# An antibody Fv against a *Thetidibacter halocola* tail fiber protein

The starting design is an antibody Fv that sits against the tail fiber protein of *Thetidibacter halocola*, mainly through its heavy chain. All structures are computed, and each effect comes from comparing predicted interfaces, not from measurement.

Target sequence: MESYTGTIWLFGGNFCPVGTLPADGRTIAIQEYTALFSLFGTVYGGDGRTNFNLPNIPGPVDGTRYCVNFLGQYPSRS

Starting design: VH: EVQLVESGGGLVKPGGSLKLSCAASGFTFDEYYMSWVRQTPEKRLEWVAMINLDGYDSYYPDSVKGRFTISRDNAKNTLYLQMSSLRSEDTAMYYCARVKEGMYFRYWGQGTLVTVSA VL: DIQMTQSPASQSASLGESVTITCLASQTINNNLAWYQQKPGKSPQLLIYAASNLMDGVPSRFSGSGSGTKFSFKISSLQAEDFVSYYCQQGRTVSFTFGGGTKLEIK

Predicted structure:
């Protein structure tokens, strides 16, 4: 499946599939997620030096989760 | 300070089973995808298993699917690889690895040797 | 699965020379390519991610380039410690396949 790094999407399970992370506001390391950091910065929090936050988007229905792609095509702005 | 220490390797006959462990320290274990990667005697590197943060989803190449099971115990900071129906071609050094976005293997343990021989 | 064809399998060179190693993917992997170095008796170490980004602490004589299906890894001004093995790896899709490796030997 062709998808962009940084895509946020609703999954019908209570986990996030391979190549994605739950959009639960967690703090993650810049060094380990550099492409995501280049897209999100510290918009959702974090110190911007060693870490940053994912967006916090609760699932609309019990047993579902929003997931953030970290595996995918890096989107271009220009 | 990140440390990954594999254990449980050894000599086993074809058809046998073996369970590998990887003790993780120096990082918050449940925040990272984890993986097993093996290196054959011919020095080829092969990815063999990957597991997501909570252990709910796991992934395998066709060569080991149905025979290997990756699991994790986040309370014990430990990654596992249960291997069954072992074949001679499974002989390799098995490395525990922490996954970096990409997907890439950022930190590797020292490896544990599995030898499958009649 | 995506096949990664790495060439050459071995390469001889002298100190101070430059070498280039290539990896070809059987289908596009965008820029999702890593390069690893493996010293004898040690586990691999990640040098380059996303085709061209050096990990912290990696000397600037190492570089990577390419996108899509063709990727290059270059070492300029070879040092004695560089005569070890190198591997590419695609990280785009499950079965995260490695190239066959290149052993770099001193002439």
């Amino acid at each position: 499946m062709e998808s962009y790094t940084g895509t946020i999407w609703l999954f019908g399970g209570n986990f996030c599939p391979v190549g994605t992370l739950p959009a639960d506001g967690r703090t993650i390391a810049i060094q380990e997620y550099t492409a995501l950091f280049s897209l999100f910065g510290t918009v959702y929090g974090g110190d911007g030096r060693t870490n940053f936050n994912l967006p916090n988007i609760p699932g609309p229905v019990d047993g579902t989760r929003y997931c953030v792609n970290f595996l995918g095509q890096y989107p271009s702005r220009s | 300070e990140v440390q990954l220490v594999e254990s449980g390797g050894g000599l086993v006959k074809p058809g046998g089973s073996l369970k590998l462990s990887c003790a993780a320290s120096g990082f918050t274990f449940d925040e990272y995808y984890m993986s097993w990667v093996r290196q054959t005697p011919e020095k080829r590197l092969e990815w063999v298993a990957m597991i997501n943060l909570d252990g709910y989803d796991s992934y395998y190449p066709d060569s080991v699917k149905g025979r290997f099971t990756i699991s994790r115990d986040n309370a014990k900071n430990t990654l596992y690889l249960q291997m069954s129906s072992l074949r001679s071609e499974d002989t390799a050094m098995y490395y525990c690895a922490r996954v970096k976005e990409g997907m890439y293997f950022r930190y590797w343990g020292q490896g544990t040797l599995v030898t499958v021989s009649a | 699965d995506i096949q990664m064809t790495q060439s050459p399998a071995s390469q001889s060179a002298s100190l101070g020379e430059s070498v280039t190693i290539t990896c070809l993917a059987s289908q596009t992997i965008n820029n999702n390519l890593a390069w690893y170095q493996q010293k004898p008796g040690k586990s691999p170490q990640l040098l380059i991610y996303a085709a061209s980004n050096l990990m912290d602490g990696v000397p600037s004589r190492f570089s990577g380039s390419g996108s899509g299906t063709k990727f290059s890894f270059k070492i300029s001004s070879l040092q004695a410690e560089d005569f070890v093995s190198y591997y590419c790896q695609q990280g785009r899709t499950v079965s995260f396949t490695f190239g066959g490796g290149t052993k770099l030997e001193i002439k």

Numbering is sequential along each chain. In CDR-H1, heavy-chain Tyr33 hydrogen-bonds to the backbone of target Pro17, Gly19 and Thr20, while CDR-H2 lies over target Phe15, Val18 and Leu21. In CDR-H3, heavy-chain Glu101 meets a short target helix at Thr34 to Leu36, and heavy-chain Arg98 and Arg106 form salt bridges with target Glu32. Light-chain Tyr49 touches target Thr34, and light-chain Arg92 pairs with target Glu2.

Each mutant is made from, and compared with, the best design so far, called the template.

## The heavy-chain loops and their light-chain neighbours

The first mutant, with heavy-chain Tyr33Ser and Glu101Asp, is predicted to underperform the template by a wide margin. In the template, the glutamate hydrogen-bonds to the backbone of target Thr34, Ala35 and Leu36, and the tyrosine rests on target Val18 and Phe70. The mutant has no reliably modelled position on the target. Either shorter side chain could fail to reach its partners.

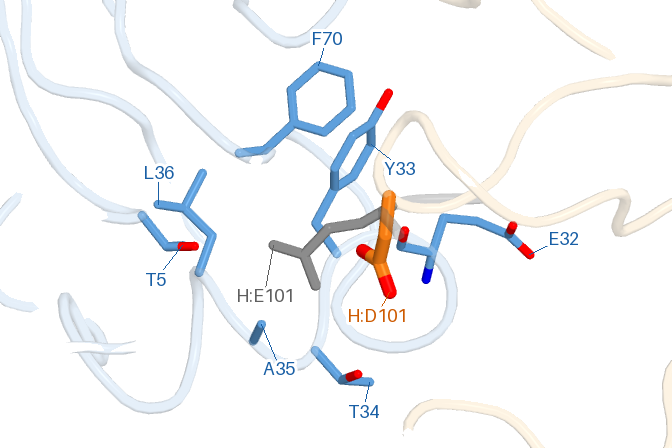
Heavy-chain Glu101Asp near target Thr34, Ala35 and Leu36, with the old side chain gray, the new one orange and target residues blue. The close-ups each come from a single predicted structure, whose polar contacts are dashed; the text follows the consensus of the predictions, so the two can differ.

With heavy-chain Glu101Ile and light-chain Arg92Ser, the modelled complex is likely far looser. The isoleucine side chain cannot accept hydrogen bonds from the target helix, and serine cannot replace the salt bridge to target Glu2. The new contacts are uncertain, and this pair does not separate the two losses.

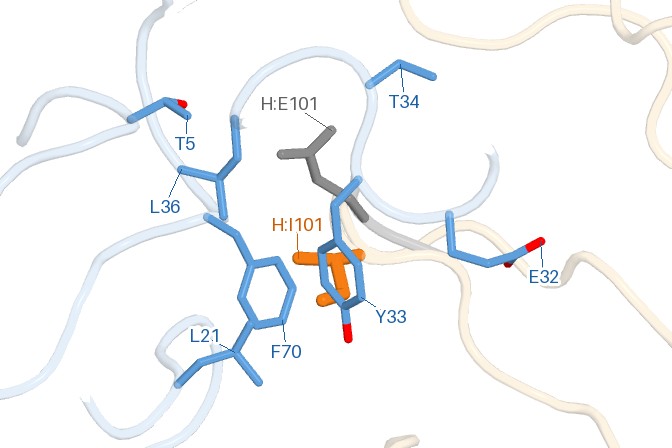
Heavy-chain Glu101Ile, laid onto the template's pose, near target Glu32, Thr34 and Leu36.

Light-chain Asn32Leu and Gly91Ile together make predicted binding much worse. The asparagine has no consistent target contact, and the glycine only grazes target Leu71, so lost contacts do not explain the result. The added bulk may crowd neighbouring loops, but the mutant is placed too uncertainly to tell.

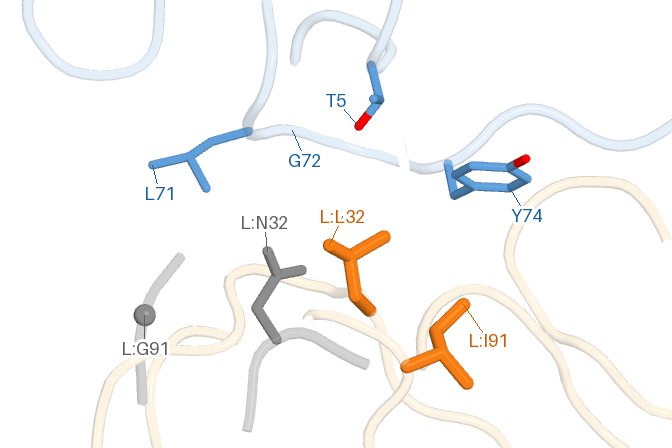
Light-chain Asn32Leu and Gly91Ile near target Leu71, Gly72 and Tyr74.

A binder carrying heavy-chain Tyr33Leu and Gly102Phe is computed to fall far short of the template. Leucine lacks the hydroxyl with which tyrosine bonds to the target backbone. The glycine makes no lasting contact, but a large ring directly after heavy-chain Glu101 could distort CDR-H3. No dependable structure distinguishes these explanations.

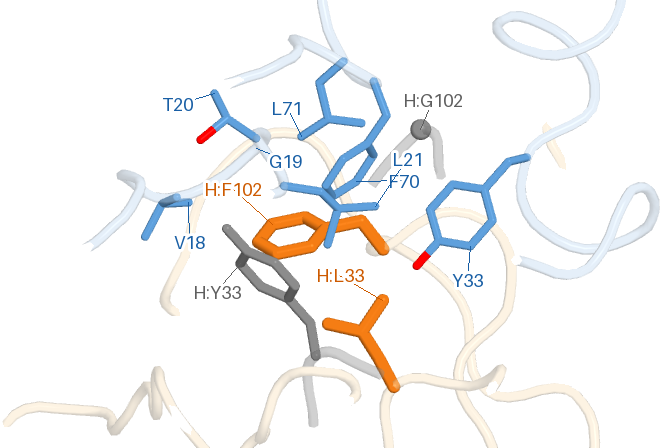
Heavy-chain Tyr33Leu and Gly102Phe near target Val18, Gly19, Tyr33 and Phe70.

The complex bearing heavy-chain Met103His and light-chain Tyr49Trp is expected to be much looser. In the template, the methionine lies against target Phe70 and Leu71, and the framework tyrosine against target Thr34. Polar histidine may suit that hydrophobic patch poorly, or tryptophan may be too large; the mutant's own contacts are unresolved.

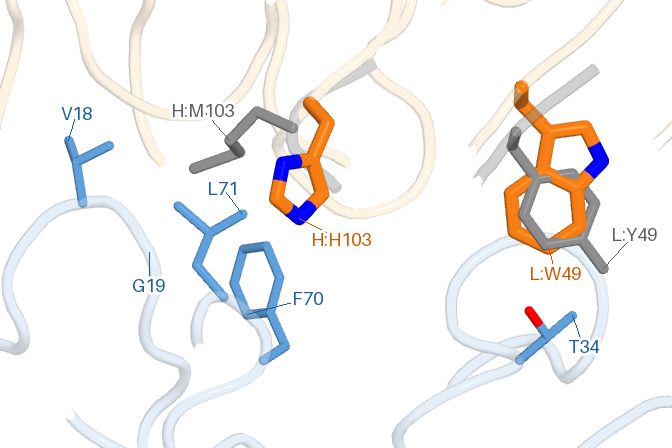
Heavy-chain Met103His and light-chain Tyr49Trp near target Thr34, Phe70 and Leu71.

## CDR-H3 around target Glu32 and Phe70

On its own, heavy-chain Met103Ile makes the design bind far worse in the prediction. No clear arrangement replaces the methionine's packing with target Phe70 and Leu71. Because isoleucine is also hydrophobic, the site probably depends on shape, with a long, flexible side chain fitting where one branched near the backbone does not.

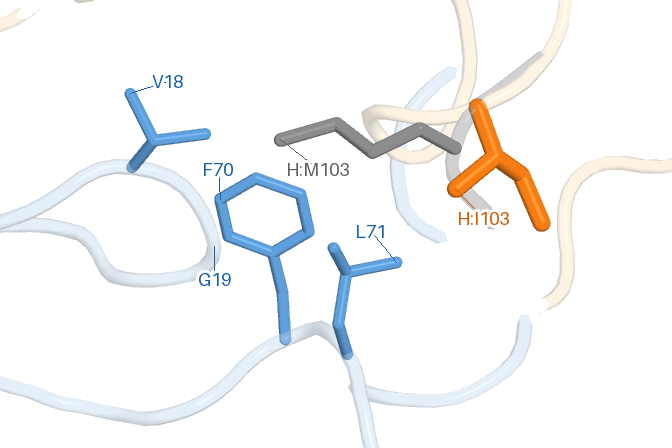
Heavy-chain Met103Ile near target Val18, Gly19, Phe70 and Leu71.

The heavy-chain Arg106Thr mutant is predicted to underperform the template, though less severely than the preceding mutants. The arginine both lies against target Glu32 and pairs with its charge, whereas threonine is short and neutral. The mutant's placement is uncertain, but heavy-chain Arg98, another partner of that glutamate, may cushion the loss.

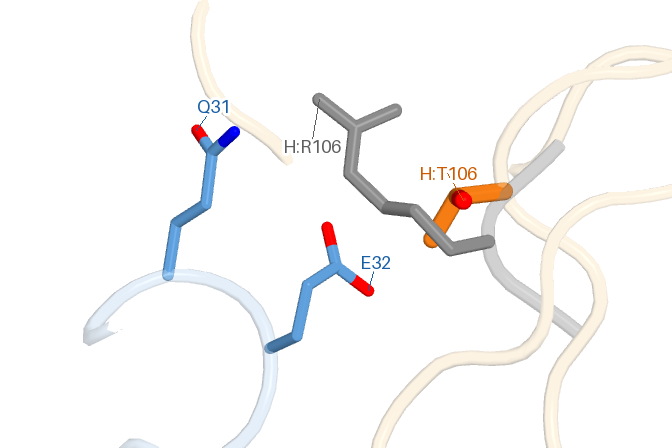
Heavy-chain Arg106Thr near target Gln31 and Glu32.

With heavy-chain Glu101Ile alone, the computed complex is likely far looser, so this replacement needs no light-chain partner to do harm. Backbone NH groups at the start of a helix lack partners within it, and the glutamate's carboxylate appears to cap those of target Thr34 to Leu36. Isoleucine offers no such cap, and the mutant finds no well-defined position.

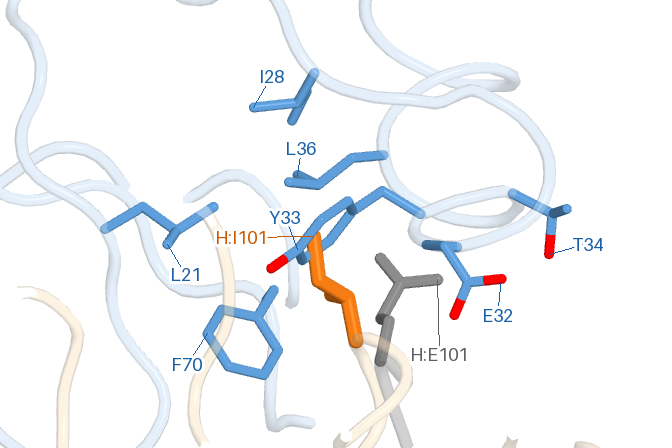
Heavy-chain Glu101Ile, laid onto the template's pose, near target Tyr33, Thr34, Leu36 and Phe70.

## CDR-H2 and the rim of the interface

Heavy-chain Glu31Ser and Tyr56Phe leave predicted binding about the same. The glutamate only brushes target Tyr33, while the serine hydrogen-bonds to target Arg26. Phenylalanine keeps the contact with target Phe15, suggesting that the ring matters more than the hydroxyl. Elsewhere, heavy-chain Asp30 gains a backbone hydrogen bond to target Arg26 and heavy-chain Tyr33 reaches target Leu21, but light-chain Tyr49 leaves target Thr34. Neither replacement is carried forward.

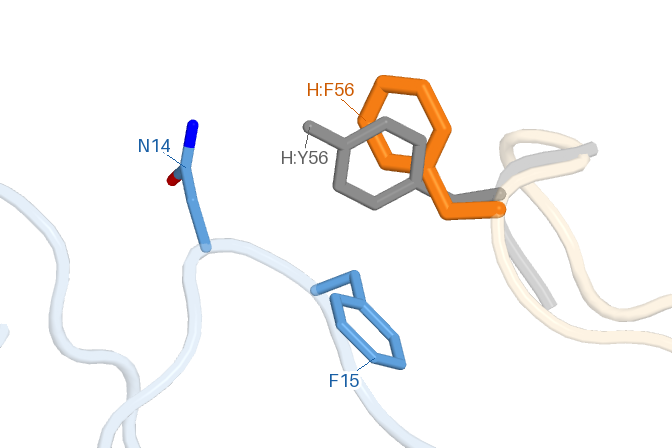
Heavy-chain Tyr56Phe near target Asn14 and Phe15.

With heavy-chain Asn52Glu and Lys100Leu, the binder is modelled as performing far below the template. The asparagine originally bonds to the backbone of target Cys16; the lysine bonds to that of target Gln31 and lies along target Glu32. Leucine removes a donor and a positive charge, while glutamate adds length and negative charge. Without a trustworthy structure, either could be responsible.

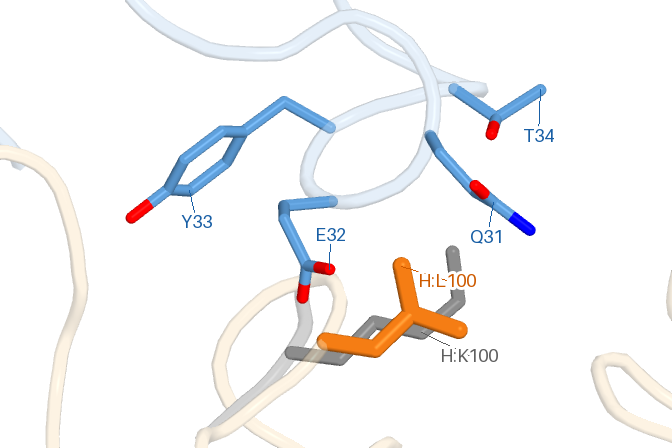
Heavy-chain Lys100Leu near target Gln31, Glu32, Tyr33 and Thr34.

The complex formed with light-chain Arg92Met is predicted to be far looser, and its geometry is uncertain. Methionine keeps much of arginine's length but none of its charge, which points to the salt bridge with target Glu2 as important in this template.

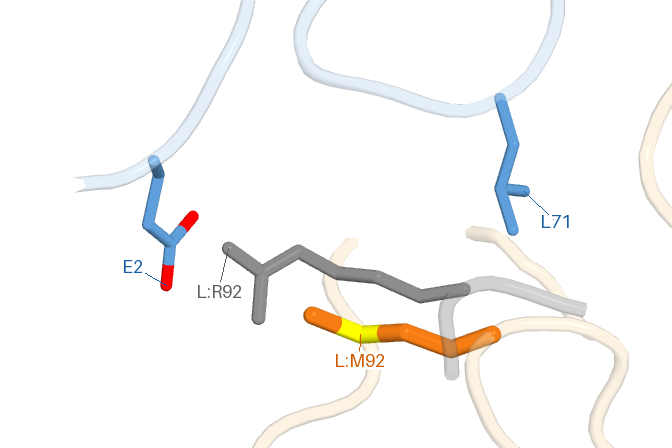
Light-chain Arg92Met near target Glu2 and Leu71.

## Contacts with the target backbone

Heavy-chain Tyr33Ser alone makes computed binding much worse. Serine retains a hydroxyl but is probably too short to reach the backbone around target Gly19, and it has no ring to cover target Val18 and Phe70. No firm new contacts can be assigned. This replacement could by itself account for the first mutant's result.

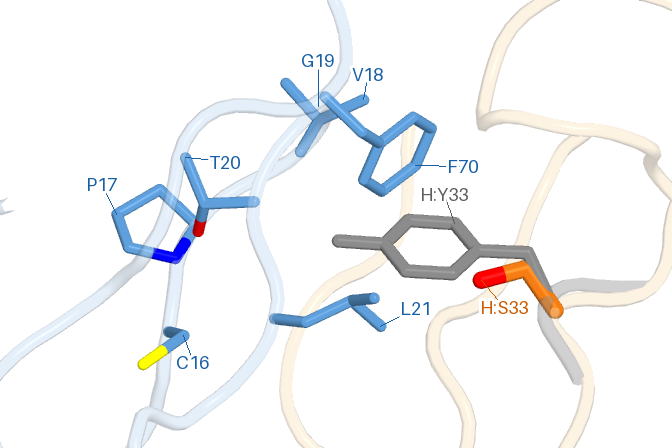
Heavy-chain Tyr33Ser, laid onto the template's pose, near target Pro17, Val18, Gly19, Thr20 and Phe70.

The mutant combining heavy-chain Glu101Asp with light-chain Asn30Tyr is expected to underperform the template heavily. The asparagine has no regular target contact, so suspicion falls on the aspartate, whose carboxylate may fall short of the target helix. The mutant cannot be placed reliably, however, and the new tyrosine may also contribute.

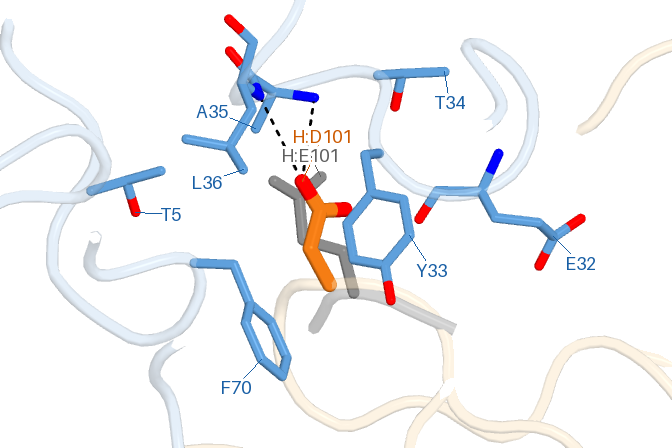
Heavy-chain Glu101Asp near target Glu32, Thr34, Ala35 and Leu36.

With heavy-chain Asn52Gly and Glu101Asp, the modelled complex is again likely much looser, with no settled orientation. Glycine removes the side chain that bonds to target Cys16 and may make CDR-H2 more flexible. Glu101Asp is never tested alone, but its poor showing with different partners suggests that charge without reach is insufficient there.

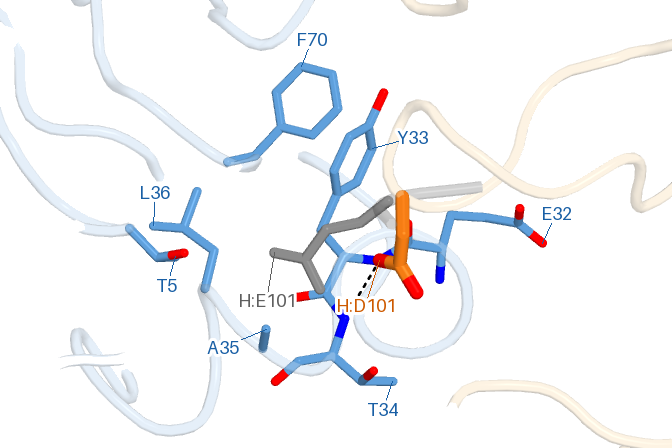
Heavy-chain Glu101Asp near target Tyr33, Thr34, Ala35, Leu36 and Phe70.

Heavy-chain Tyr33Asp makes the design bind the target better in the prediction, and this mutant becomes the template. Of the tyrosine's contacts, aspartate keeps only a hydrogen bond to the backbone of target Gly19. Heavy-chain Met50 now touches target Val18 and heavy-chain Met103 touches target Gly19, while heavy-chain Leu53 loses target Leu21. Given the serine result, small size alone is an unlikely cause; a carboxylate may be a better partner for the backbone of this strand.

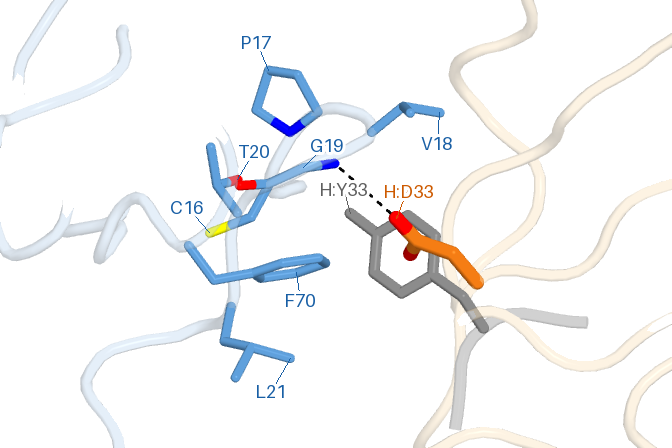
Heavy-chain Tyr33Asp near target Pro17, Val18, Gly19, Thr20 and Phe70.

## The surface around target Phe70

With heavy-chain Asp33Glu and Met103Ile, the binder is predicted to perform far below the new template. Before the change, the aspartate bonds to target Gly19 and the methionine lies against target Gly19, Phe70 and Leu71; afterwards, the contacts are undetermined. Met103Ile is harmful alone in the starting design and may be enough here, so the result says little about the glutamate.

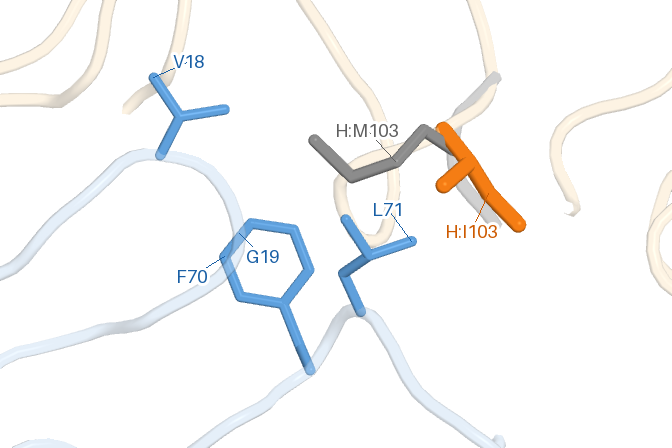
Heavy-chain Met103Ile, laid onto the template's pose, near target Gly19, Phe70 and Leu71.

The complex bearing heavy-chain Glu101Thr and light-chain Asn32Arg is computed to be much looser. Threonine lacks the length and charge that appear to suit the target helix. Arginine puts a large cation where asparagine only skims target Gly72. The mutant has no convincing placement, and the two effects cannot be separated.

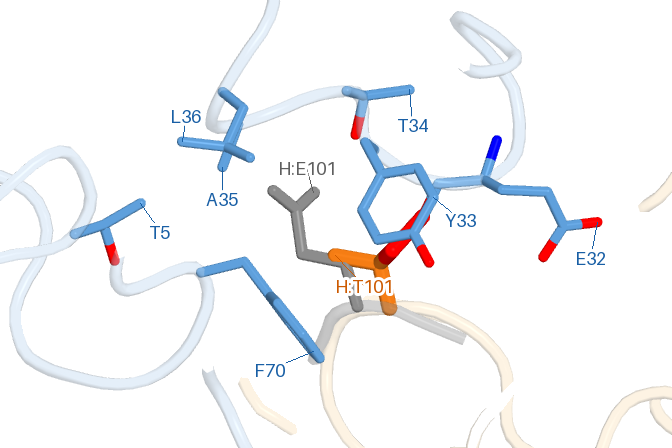
Heavy-chain Glu101Thr near target Glu32, Thr34, Ala35 and Leu36.

Heavy-chain Asp33Glu with light-chain Phe96Val makes predicted binding far better, and both replacements are kept. The glutamate preserves the backbone hydrogen bond to target Gly19 and adds packing against target Val18 and Phe70, plausibly through its extra methylene. Light-chain position 96 has no persistent target contact before or after, so any effect of valine is probably indirect.

Nearby, heavy-chain Leu53 regains target Leu21 and light-chain Val94 meets target Val18. Heavy-chain Met50 loses target Val18, and heavy-chain Met103 loses target Gly19. Neither replacement is tested alone, so the gain belongs to the pair.

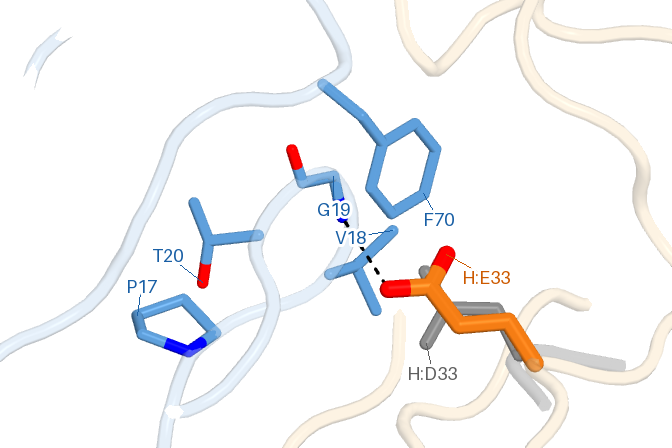
Heavy-chain Asp33Glu near target Val18, Gly19 and Phe70.

## The interface as a whole

The best design differs from the start by heavy-chain Tyr33Glu, reached through aspartate, and light-chain Phe96Val. It is predicted to bind far better than the starting design, and its interface is modelled with confidence.

Final design: VH: EVQLVESGGGLVKPGGSLKLSCAASGFTFDEYEMSWVRQTPEKRLEWVAMINLDGYDSYYPDSVKGRFTISRDNAKNTLYLQMSSLRSEDTAMYYCARVKEGMYFRYWGQGTLVTVSA VL: DIQMTQSPASQSASLGESVTITCLASQTINNNLAWYQQKPGKSPQLLIYAASNLMDGVPSRFSGSGSGTKFSFKISSLQAEDFVSYYCQQGRTVSVTFGGGTKLEIK

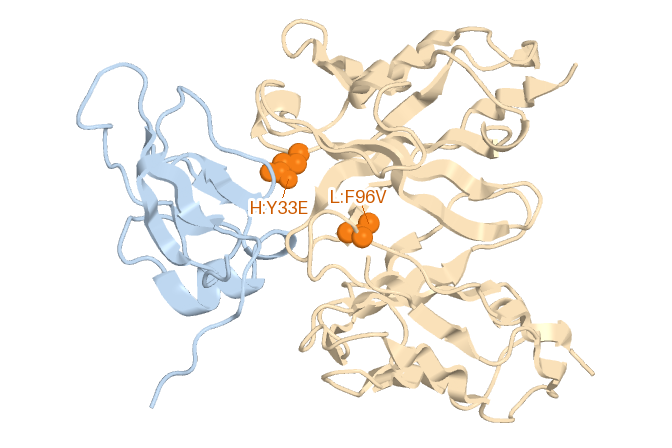
The whole final complex, with the target pale blue, the binder pale orange, and heavy-chain Glu33 and light-chain Val96 as orange spheres.

The predictions favor a binder that presents carboxylates to two stretches of target backbone. Heavy-chain Glu101 meets the helix at target Thr34 to Leu36, and every mutant replacing it fares far worse. Heavy-chain position 33 meets target Gly19, where aspartate improves on tyrosine and glutamate, together with light-chain Val96, does best.

Around these anchors, the predictions favor positive side chains near target Glu32, supplied by heavy-chain Arg98, Lys100 and Arg106, and flexible heavy-chain Met103 against target Phe70 and Leu71. Heavy-chain Asn52 keeps its bond to target Cys16, and either tyrosine or phenylalanine appears to serve at heavy-chain position 56, beside target Phe15. Light-chain Arg92 is worth keeping on the evidence of the starting design, although its salt bridge is not among the final contacts.

The clearest replacements to avoid are heavy-chain Tyr33Ser, Glu101Ile, Met103Ile and Arg106Thr, and light-chain Arg92Met, each of which weakens predicted binding alone. Shortening heavy-chain Glu101 to aspartate, or adding bulk at heavy-chain Gly102 or light-chain Gly91, also looks unfavorable, though that evidence comes only from paired replacements.